Today's target is the large ribosomal subunit protein eL31 from the TACK group of archaea, and the binder is a nanobody, with each chain numbered straight through from its first residue.

Target, eL31: MSESKLDEIIFTVPLWKAYRTGRYRRAKKAILVLKEEILKRLKEDEGRIVIDQKLNQRIWARGIRKPPRKLLVKLRKQEDGKILVTLP
Starting nanobody: QVQLQESGGGLVMTGGSLRLSCAVSGRTDSLYIAAWFRQAPGKEREFVSGMELKYGDTYSADSVKDRFTISRDKTKNTVYLQMNSLKPEDTAVYYCAAAKDVSIFSMPRPEDYEYWGQGTQVTVSS

Co-folded model of the target and the binder:
């Protein structure tokens, strides 16, 4: 149904800013950068972000020092107003 | 006030390429998204490709994502749609649209766009 396309968007999130922090904190910072980059693209009332477990695992996959420098994500607006962030 | 003017439409053979241009003028500094829509006779206007203008993120409908590329030239205030590997089902009037004060989820929703061009005809022949 065409309605699913209206509540879903896919884009690449740059995470390179995580590499500005010390190497032992990069993956944790990458999660924060991910949230910040998504929030910049949302309206005020769309700010409740939920990160999917598989996406979180992808950021940590190469250990704390080597998160991806960018990540393709899917945003889906849920009925309760939350925005679910997943891998595509 | 924002004005949009499409150009670059025409007749092209199947497999060919065409680049559409959308000249954007007026008070453009607050625009958040710009997009291309198309409408074939008897059908609803459908989303083709769009761009979030602050960060440059692009989005395309699944039917065109491997063939069409949206881009822009900030110095000319012009948004482009590069259409490759054209098929007869791509035949439509193509519209440029733009909006401010909307959600990123508004990207594929024609009813959420404030400003529209008048359209340019693209015809793909066998």
């Amino acid at each position: 149904m065409s309605e699913s396309k209206l509540d879903e968007i896919i884009f690449t999130v740059p995470l390179w800013k995580a590499y500005r922090t010390g190497r032992y904190r990069r993956a944790k910072k990458a999660i924060l950068v991910l949230k910040e980059e998504i929030l910049k693209r949302l309206k005020e009332d769309e700010g409740r972000i939920v990160i999917d477990q598989k996406l979180n695992q992808r950021i940590w996959a190469r250990g704390i020092r080597k998160p991806p420098r960018k990540l393709l994500v899917k945003l889906r607006k849920q009925e309760d107003g939350k925005i679910l962030v997943t891998l595509p | 006030q924002v004005q949009l003017q499409e150009s670059g439409g025409g007749l092209v053979m199947t497999g060919g390429s065409l680049r559409l241009s959308c000249a954007v003028s007026g008070r453009t500094d607050s625009l958040y998204i710009a997009a291309w829509f198309r409408q074939a006779p008897g059908k609803e206007r459908e989303f083709v490709s769009g761009m979030e203008l602050k960060y440059g993120d692009t989005y395309s409908a699944d039917s065109v994502k491997d063939r069409f590329t949206i881009s822009r030239d900030k110095t000319k205030n012009t948004v482009y749609l590069q259409m490759n590997s054209l098929k007869p089902e791509d035949t439509a009037v193509y519209y440029c649209a733009a909006a401010k004060d909307v959600s990123i989820f508004s990207m594929p929703r024609p009813e959420d766009y404030e400003y529209w061009g008048q359209g340019t005809q693209v015809t793909v022949s066998s």

Every structure and every outcome in what follows was computed by a model, and none of it should be taken as a laboratory measurement.

The first design carried two swaps, T58->L in CDR2 and P108->L in CDR3, the long third loop. What did the old residues touch? We can't say, because the model had no trustworthy placement for the starting nanobody. The new design was a better predicted binder, and both swaps were carried forward. L108 came close to the target's E8 and I9, though only lightly, and L58 had no lasting contact. Leucine is greasier than threonine and freer in its backbone than proline, which may have helped, but the two swaps came together and can't be separated.

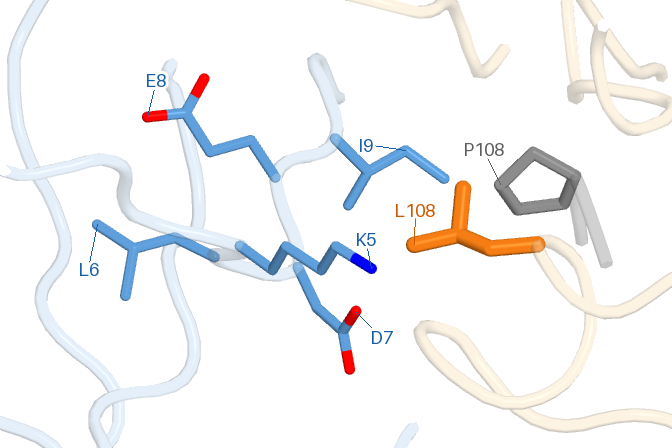
Close-up of P108->L, with the old side chain in gray, the new one in orange and the target's K5, L6, D7, E8 and I9 in blue. Each close-up shows one of several predicted models, with close polar atoms joined by dashes; a bond that most other predictions lack is treated as absent in the text.

Next came I104->L and S106->A, both in CDR3. I104 packed against the target's I9, R41 and L42, and its backbone hydrogen-bonded with the backbone of R41. S106 had no lasting contact. This design, too, was predicted to bind more tightly, so both swaps stayed. L104 kept all of those contacts and added the target's L75, while the binder's S103 gave up its packing on L42. Leucine probably suited this greasy patch a little better, though S106->A may have contributed.

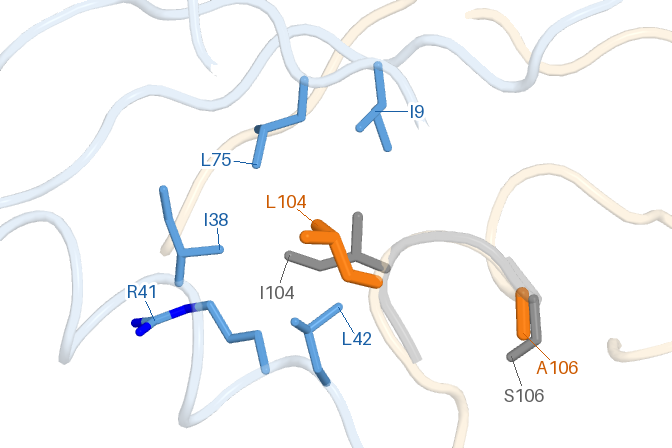
Close-up of I104->L and S106->A, with the target's I9, I38, R41, L42 and L75.

The following design made three swaps: E52->Q in CDR2, and D101->H and L108->W in CDR3. E52 touched nothing steadily. D101 formed a salt bridge with the target's K43, and L108 now packed on the target's D7 and I9. The result was a far poorer predicted binder, and the running best stayed put. The model lost its grip on the pose, so there are no new contacts to read. One plausible factor is that histidine, mostly uncharged at neutral pH, is a weak stand-in for the negative charge that faced K43.

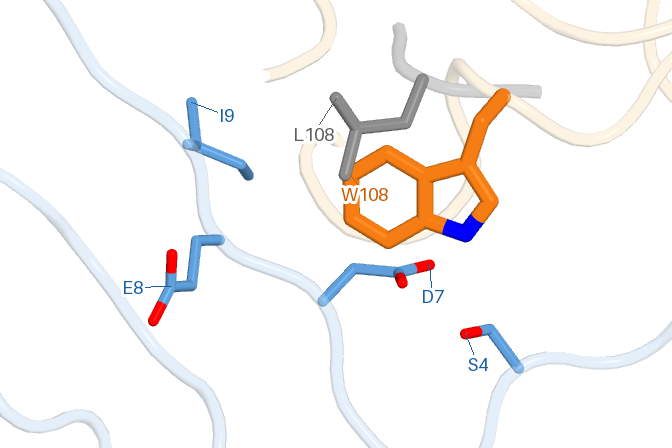
Close-up of L108->W, with the target's S4, D7, E8 and I9.

Then came Y32->L in CDR1, with S103->N and L104->Y in CDR3. Y32 lightly touched the target's K43, and S103 packed on that same lysine. L104 sat against I9, R41, L42 and L75, with its backbone bond to R41. Again the design was predicted to bind much more weakly, and all three swaps were dropped. No reliable pose came back. Tyrosine is bulkier than leucine and brings a polar hydroxyl to a mostly greasy pocket, which may have hurt, but the other two swaps share the blame.

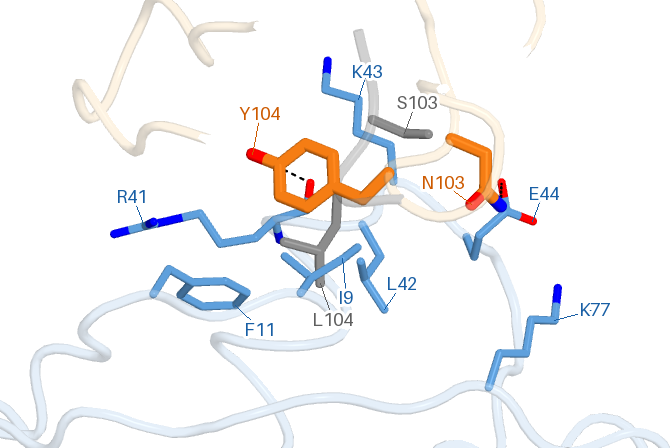
Close-up of L104->Y and S103->N, with the target's I9, F11, R41, L42, K43, E44 and K77.

Another triple followed: Y32->V, L58->D and F105->W. Y32 was still only brushing K43. L58 paired with the target's T12, backbone to backbone. F105, in the middle of CDR3, was packed among the target's D7, I9, L42, L75, K77 and I83. The computed binding fell a long way, and the running best didn't change. Once more the pose dissolved. Aspartate put a charge where leucine had been, and that may have disturbed the pairing with T12, though nothing here isolates it.

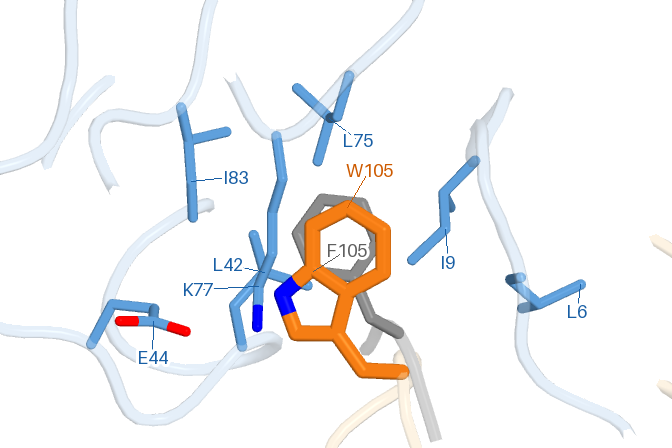
Close-up of F105->W, with the target's L6, I9, L42, E44, L75, K77 and I83.

Now a cleaner question, with a single swap: L58->G. In the running best, L58 held that backbone pairing with the target's T12. With glycine there, the design was a far poorer predicted binder, and leucine was kept. This time the loss belongs to one position. The model gave no dependable pose, so the new contacts are unknown. Glycine has a backbone of its own and could in principle make the same bond, but it is much more flexible, and it may not have held the strand in place.

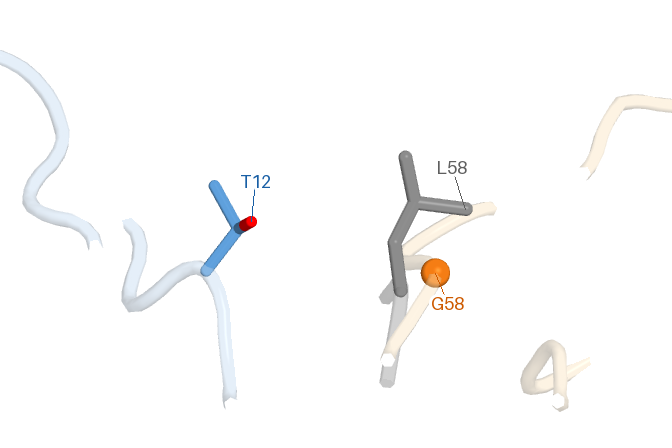
Close-up of L58->G, with the variant laid onto the earlier design's pose and the target's T12 shown.

The next pair was D57->N in CDR2 and F105->Y in CDR3. D57 packed on the target's F11 and made a salt bridge with its R41. F105 sat in the same pocket as before. This design was also predicted to bind far more weakly, so neither swap went forward, and the pose was lost. Asparagine is close to aspartate in size but has no charge to offer R41, which is a reasonable suspect. The added hydroxyl at 105 can't be ruled out.

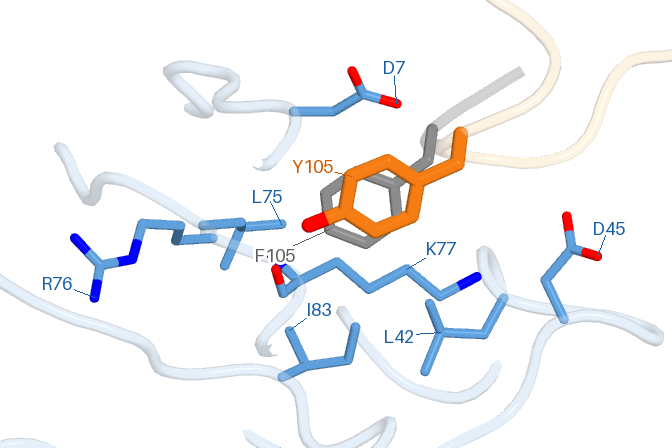
Close-up of F105->Y, with the target's D7, L42, D45, L75, R76, K77 and I83.

Another single swap: S103->G in CDR3. The serine packed on the target's K43. Taking its side chain away gave a better predicted binder, and glycine became part of the running best. G103 lay lightly against the target's R41, L42 and K43. With no side chain in the way, the loop may have settled more comfortably against that surface.

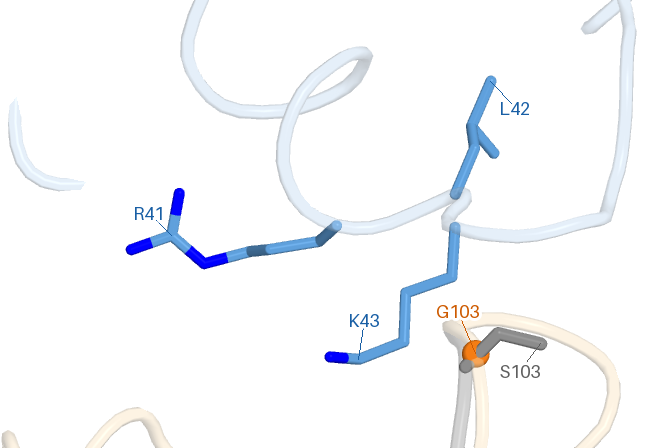
Close-up of S103->G, with the target's R41, L42 and K43.

Next, D29->S in CDR1 joined D101->R in CDR3. D29 had no steady partner, while D101 held its salt bridge with the target's K43. The pair made a far poorer predicted binder, and the running best carried on unchanged. R101 only grazed K43, and elsewhere L58 lost its backbone bond with T12. The likely trouble is charge: arginine and lysine are both positive, so an attraction became a repulsion.

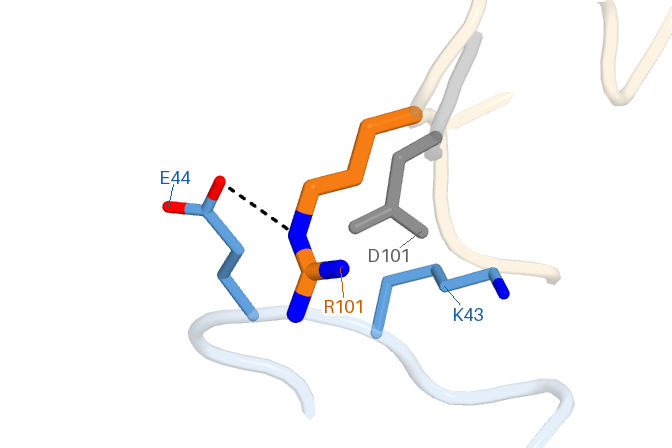
Close-up of D101->R, with the old binder laid onto the new pose and the target's K43 and E44 shown.

The next design held Y32->D, G103->K and E114->D. By now Y32 was packing properly on the target's K43. G103 lightly touched R41, L42 and K43, and E114, late in CDR3, touched nothing steadily. The prediction was much weaker binding, and all three swaps were left behind. No usable pose came with it. A lysine at 103 would put positive charge beside the target's R41 and K43, a likely source of strain.

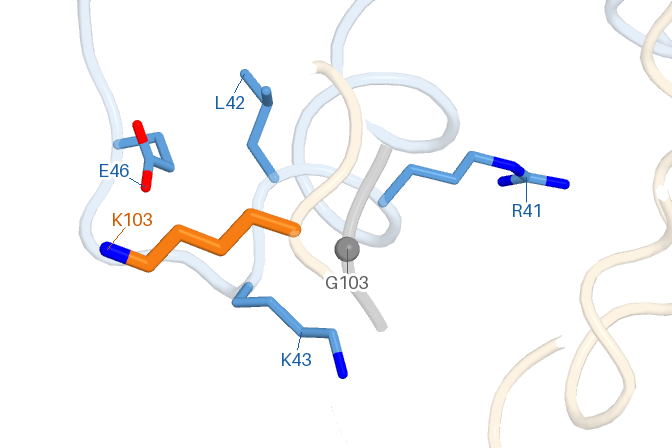
Close-up of G103->K, with the target's R41, L42, K43 and E46.

The same design was then tried without the change at 114, leaving Y32->D and G103->K. The old contacts were those just described: Y32 on K43, and G103 near R41, L42 and K43. It was still a far poorer predicted binder, and the running best held. So E114->D wasn't needed for the collapse. With the pose unresolved again, we can't divide the blame between the lost aromatic ring at 32 and the added positive charge at 103.

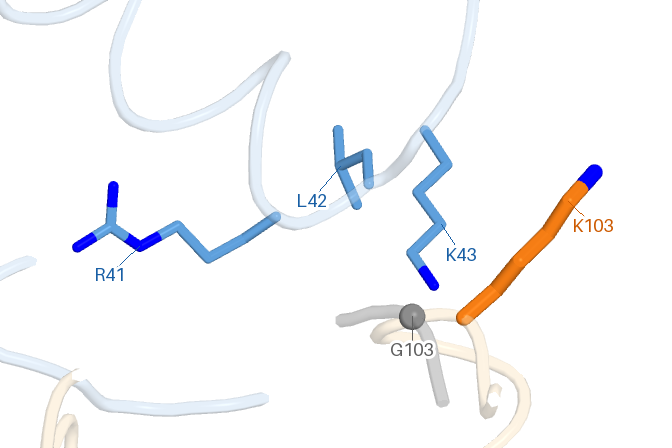
Close-up of G103->K, with the target's R41, L42 and K43.

A gentler-looking pair came next: Y32->F and L58->I. Y32 packed on the target's K43, and L58 kept its backbone pairing with T12. This design, too, was predicted to bind far more weakly, and neither swap was kept. Here the model did show a pose, but a shifted one. F32 moved onto the target's R41, the binder's Y55 packed on K40 and R41, and L104 reached F11. Against that, L58's pairing with T12, S60's with I10 and F47's packing on I9 all vanished. Losing two backbone pairings may have outweighed the new packing.

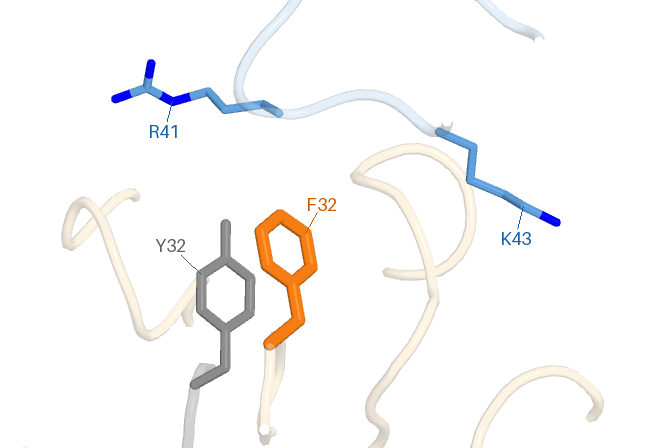
Close-up of Y32->F, with the target's R41 and K43.

Then three swaps that faced no target residue: E52->N and Y55->S in CDR2, and D112->S in CDR3. None of the old residues had a lasting contact. The result was a better predicted binder, and all three were carried forward. The new residues touched nothing either. Elsewhere, the backbone of G103 gained a hydrogen bond to the target's E44, and L104 packed on F11 but left L42. Y32 came away from K43, and F105 from I9. The contacts don't clearly explain the gain, and no single swap can claim it.

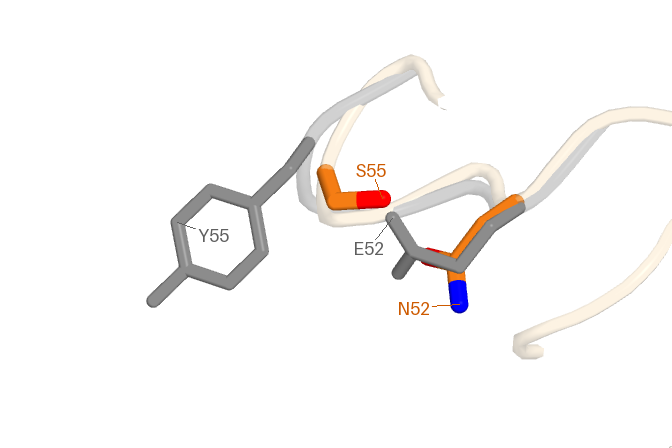
Close-up of E52->N and Y55->S, where no target residue is near enough to be drawn.

One swap this time, A34->V, at the end of CDR1. A34 had no steady contact with the target. The prediction was essentially unchanged, so the running best kept its alanine. V34 had no lasting contact either, which fits a position that doesn't face the target.

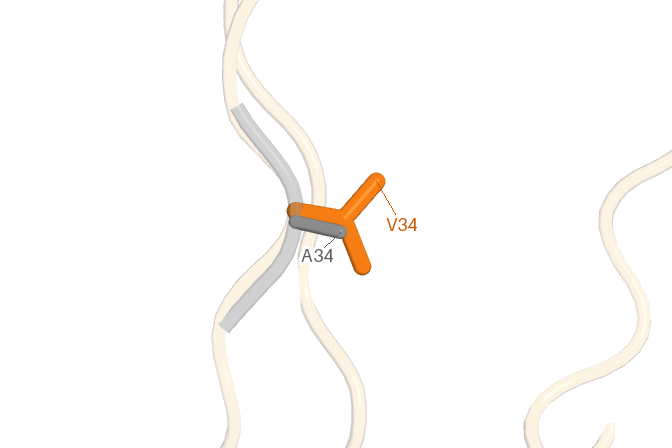
Close-up of A34->V, where no target residue is near enough to be drawn.

Next came G103->A, F105->W and R109->E. The backbone of G103 was bonded to the target's E44. F105 packed on D7, L42, D45, L75, K77 and I83, with a backbone hydrogen bond to D45, and R109 brushed L6 and D45. This was a far poorer predicted binder, and the running best stayed. W105 still filled much of the pocket, yet both backbone bonds, to E44 and to D45, were gone. L104 traded F11 for I9 and L42. E109 sat near the target's D7, and two negative charges side by side probably did not help.

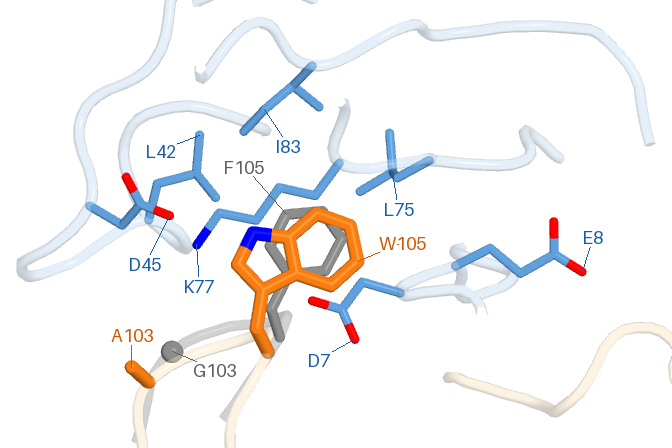
Close-up of F105->W and G103->A, with the target's D7, E8, L42, D45, L75, K77 and I83.

The following design combined G103->I, F105->W and A106->Y. G103 and F105 had the contacts just described, and A106 lightly touched the target's E44 and D45. Predicted binding dropped sharply, and nothing was carried forward. No credible pose emerged. Isoleucine and tyrosine are much larger than the glycine and alanine they replaced, so crowding in the loop is a fair guess.

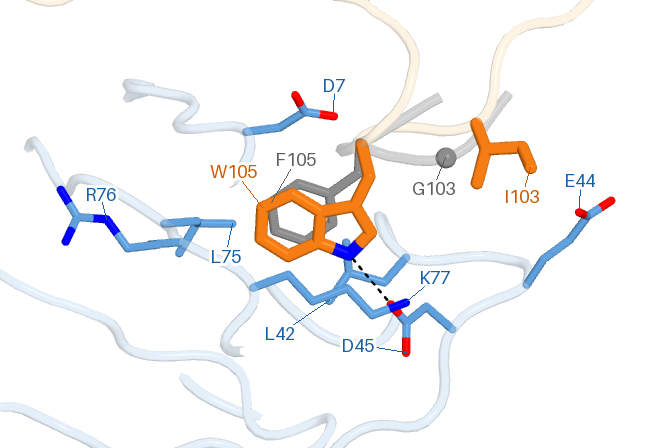
Close-up of F105->W and G103->I, with the target's D7, L42, E44, D45, L75, R76 and K77.

The next design paired D101->R with V102->A. D101 held its salt bridge with the target's K43, and V102 lightly touched K43 and E44. It was a poorer predicted binder, a plain loss this time, and the running best remained. R101 did find a salt bridge with E44, and Y32 returned to K43 with packing and a hydrogen bond. But R101 also sat near K43, like charge to like, and the backbone bonds to T12 and E44 disappeared. The new salt bridge apparently didn't make up for those losses.

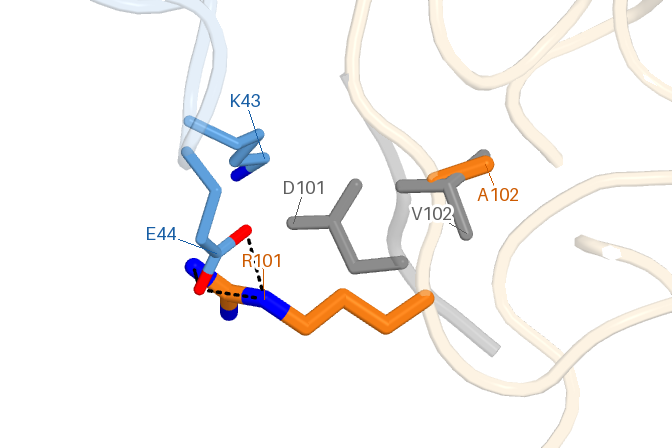
Close-up of D101->R and V102->A, with the target's K43 and E44.

That was the last design, so the overall best is the one that brought in E52->N, Y55->S and D112->S, on top of T58->L, P108->L, I104->L, S106->A and S103->G. It was a far better predicted binder than the starting nanobody, and its modelled interface was a confident one.

Final nanobody: QVQLQESGGGLVMTGGSLRLSCAVSGRTDSLYIAAWFRQAPGKEREFVSGMNLKSGDLYSADSVKDRFTISRDKTKNTVYLQMNSLKPEDTAVYYCAAAKDVGLFAMLRPESYEYWGQGTQVTVSS

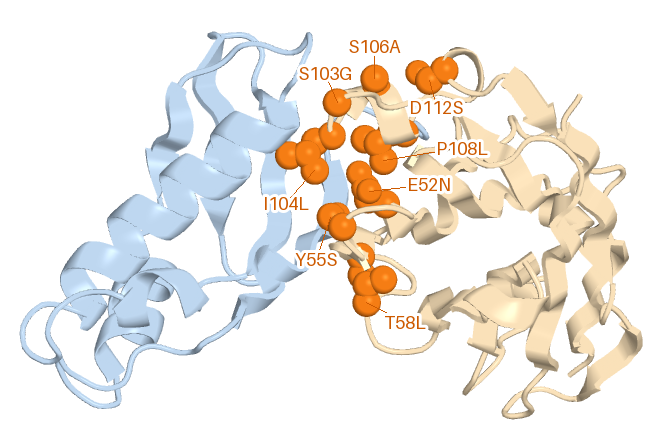
The whole final complex, with the target in pale blue, the binder in pale orange and the side chains that differ from the start as orange spheres.

So what does this target want from a binder? The predictions favor a greasy core in CDR3. F105 fills the pocket around the target's L42, L75 and I83, and tyrosine or tryptophan there always came with a large loss, though never alone. Leucine is favored at 104, against F11, R41 and L75, and at 108, against L6 and I9. The aromatic replacements tried at those two positions did badly, but always in company.

Around that core, charge matters. The target offers K43 and R41, and the predictions favor aspartate at 101 and 57 to meet them. Arginine at 101 lost twice and histidine once, each time with other swaps. Position 57 was tested only once, and not alone.

Position 103 wants to be small. Serine to glycine helped by itself, and every larger residue tried there arrived in a losing combination. At 58, leucine is favored for holding the backbone pairing with T12, and glycine alone was enough to undo it. F47, Y59, S60 and K65 also line the modelled interface, but they were never swapped, so their importance is untested.

What to avoid, then, is positive charge facing K43, negative charge near D7, and bulk where the loop runs close to the target. Positions away from the interface, such as 34, 52, 55 and 112, look more forgiving.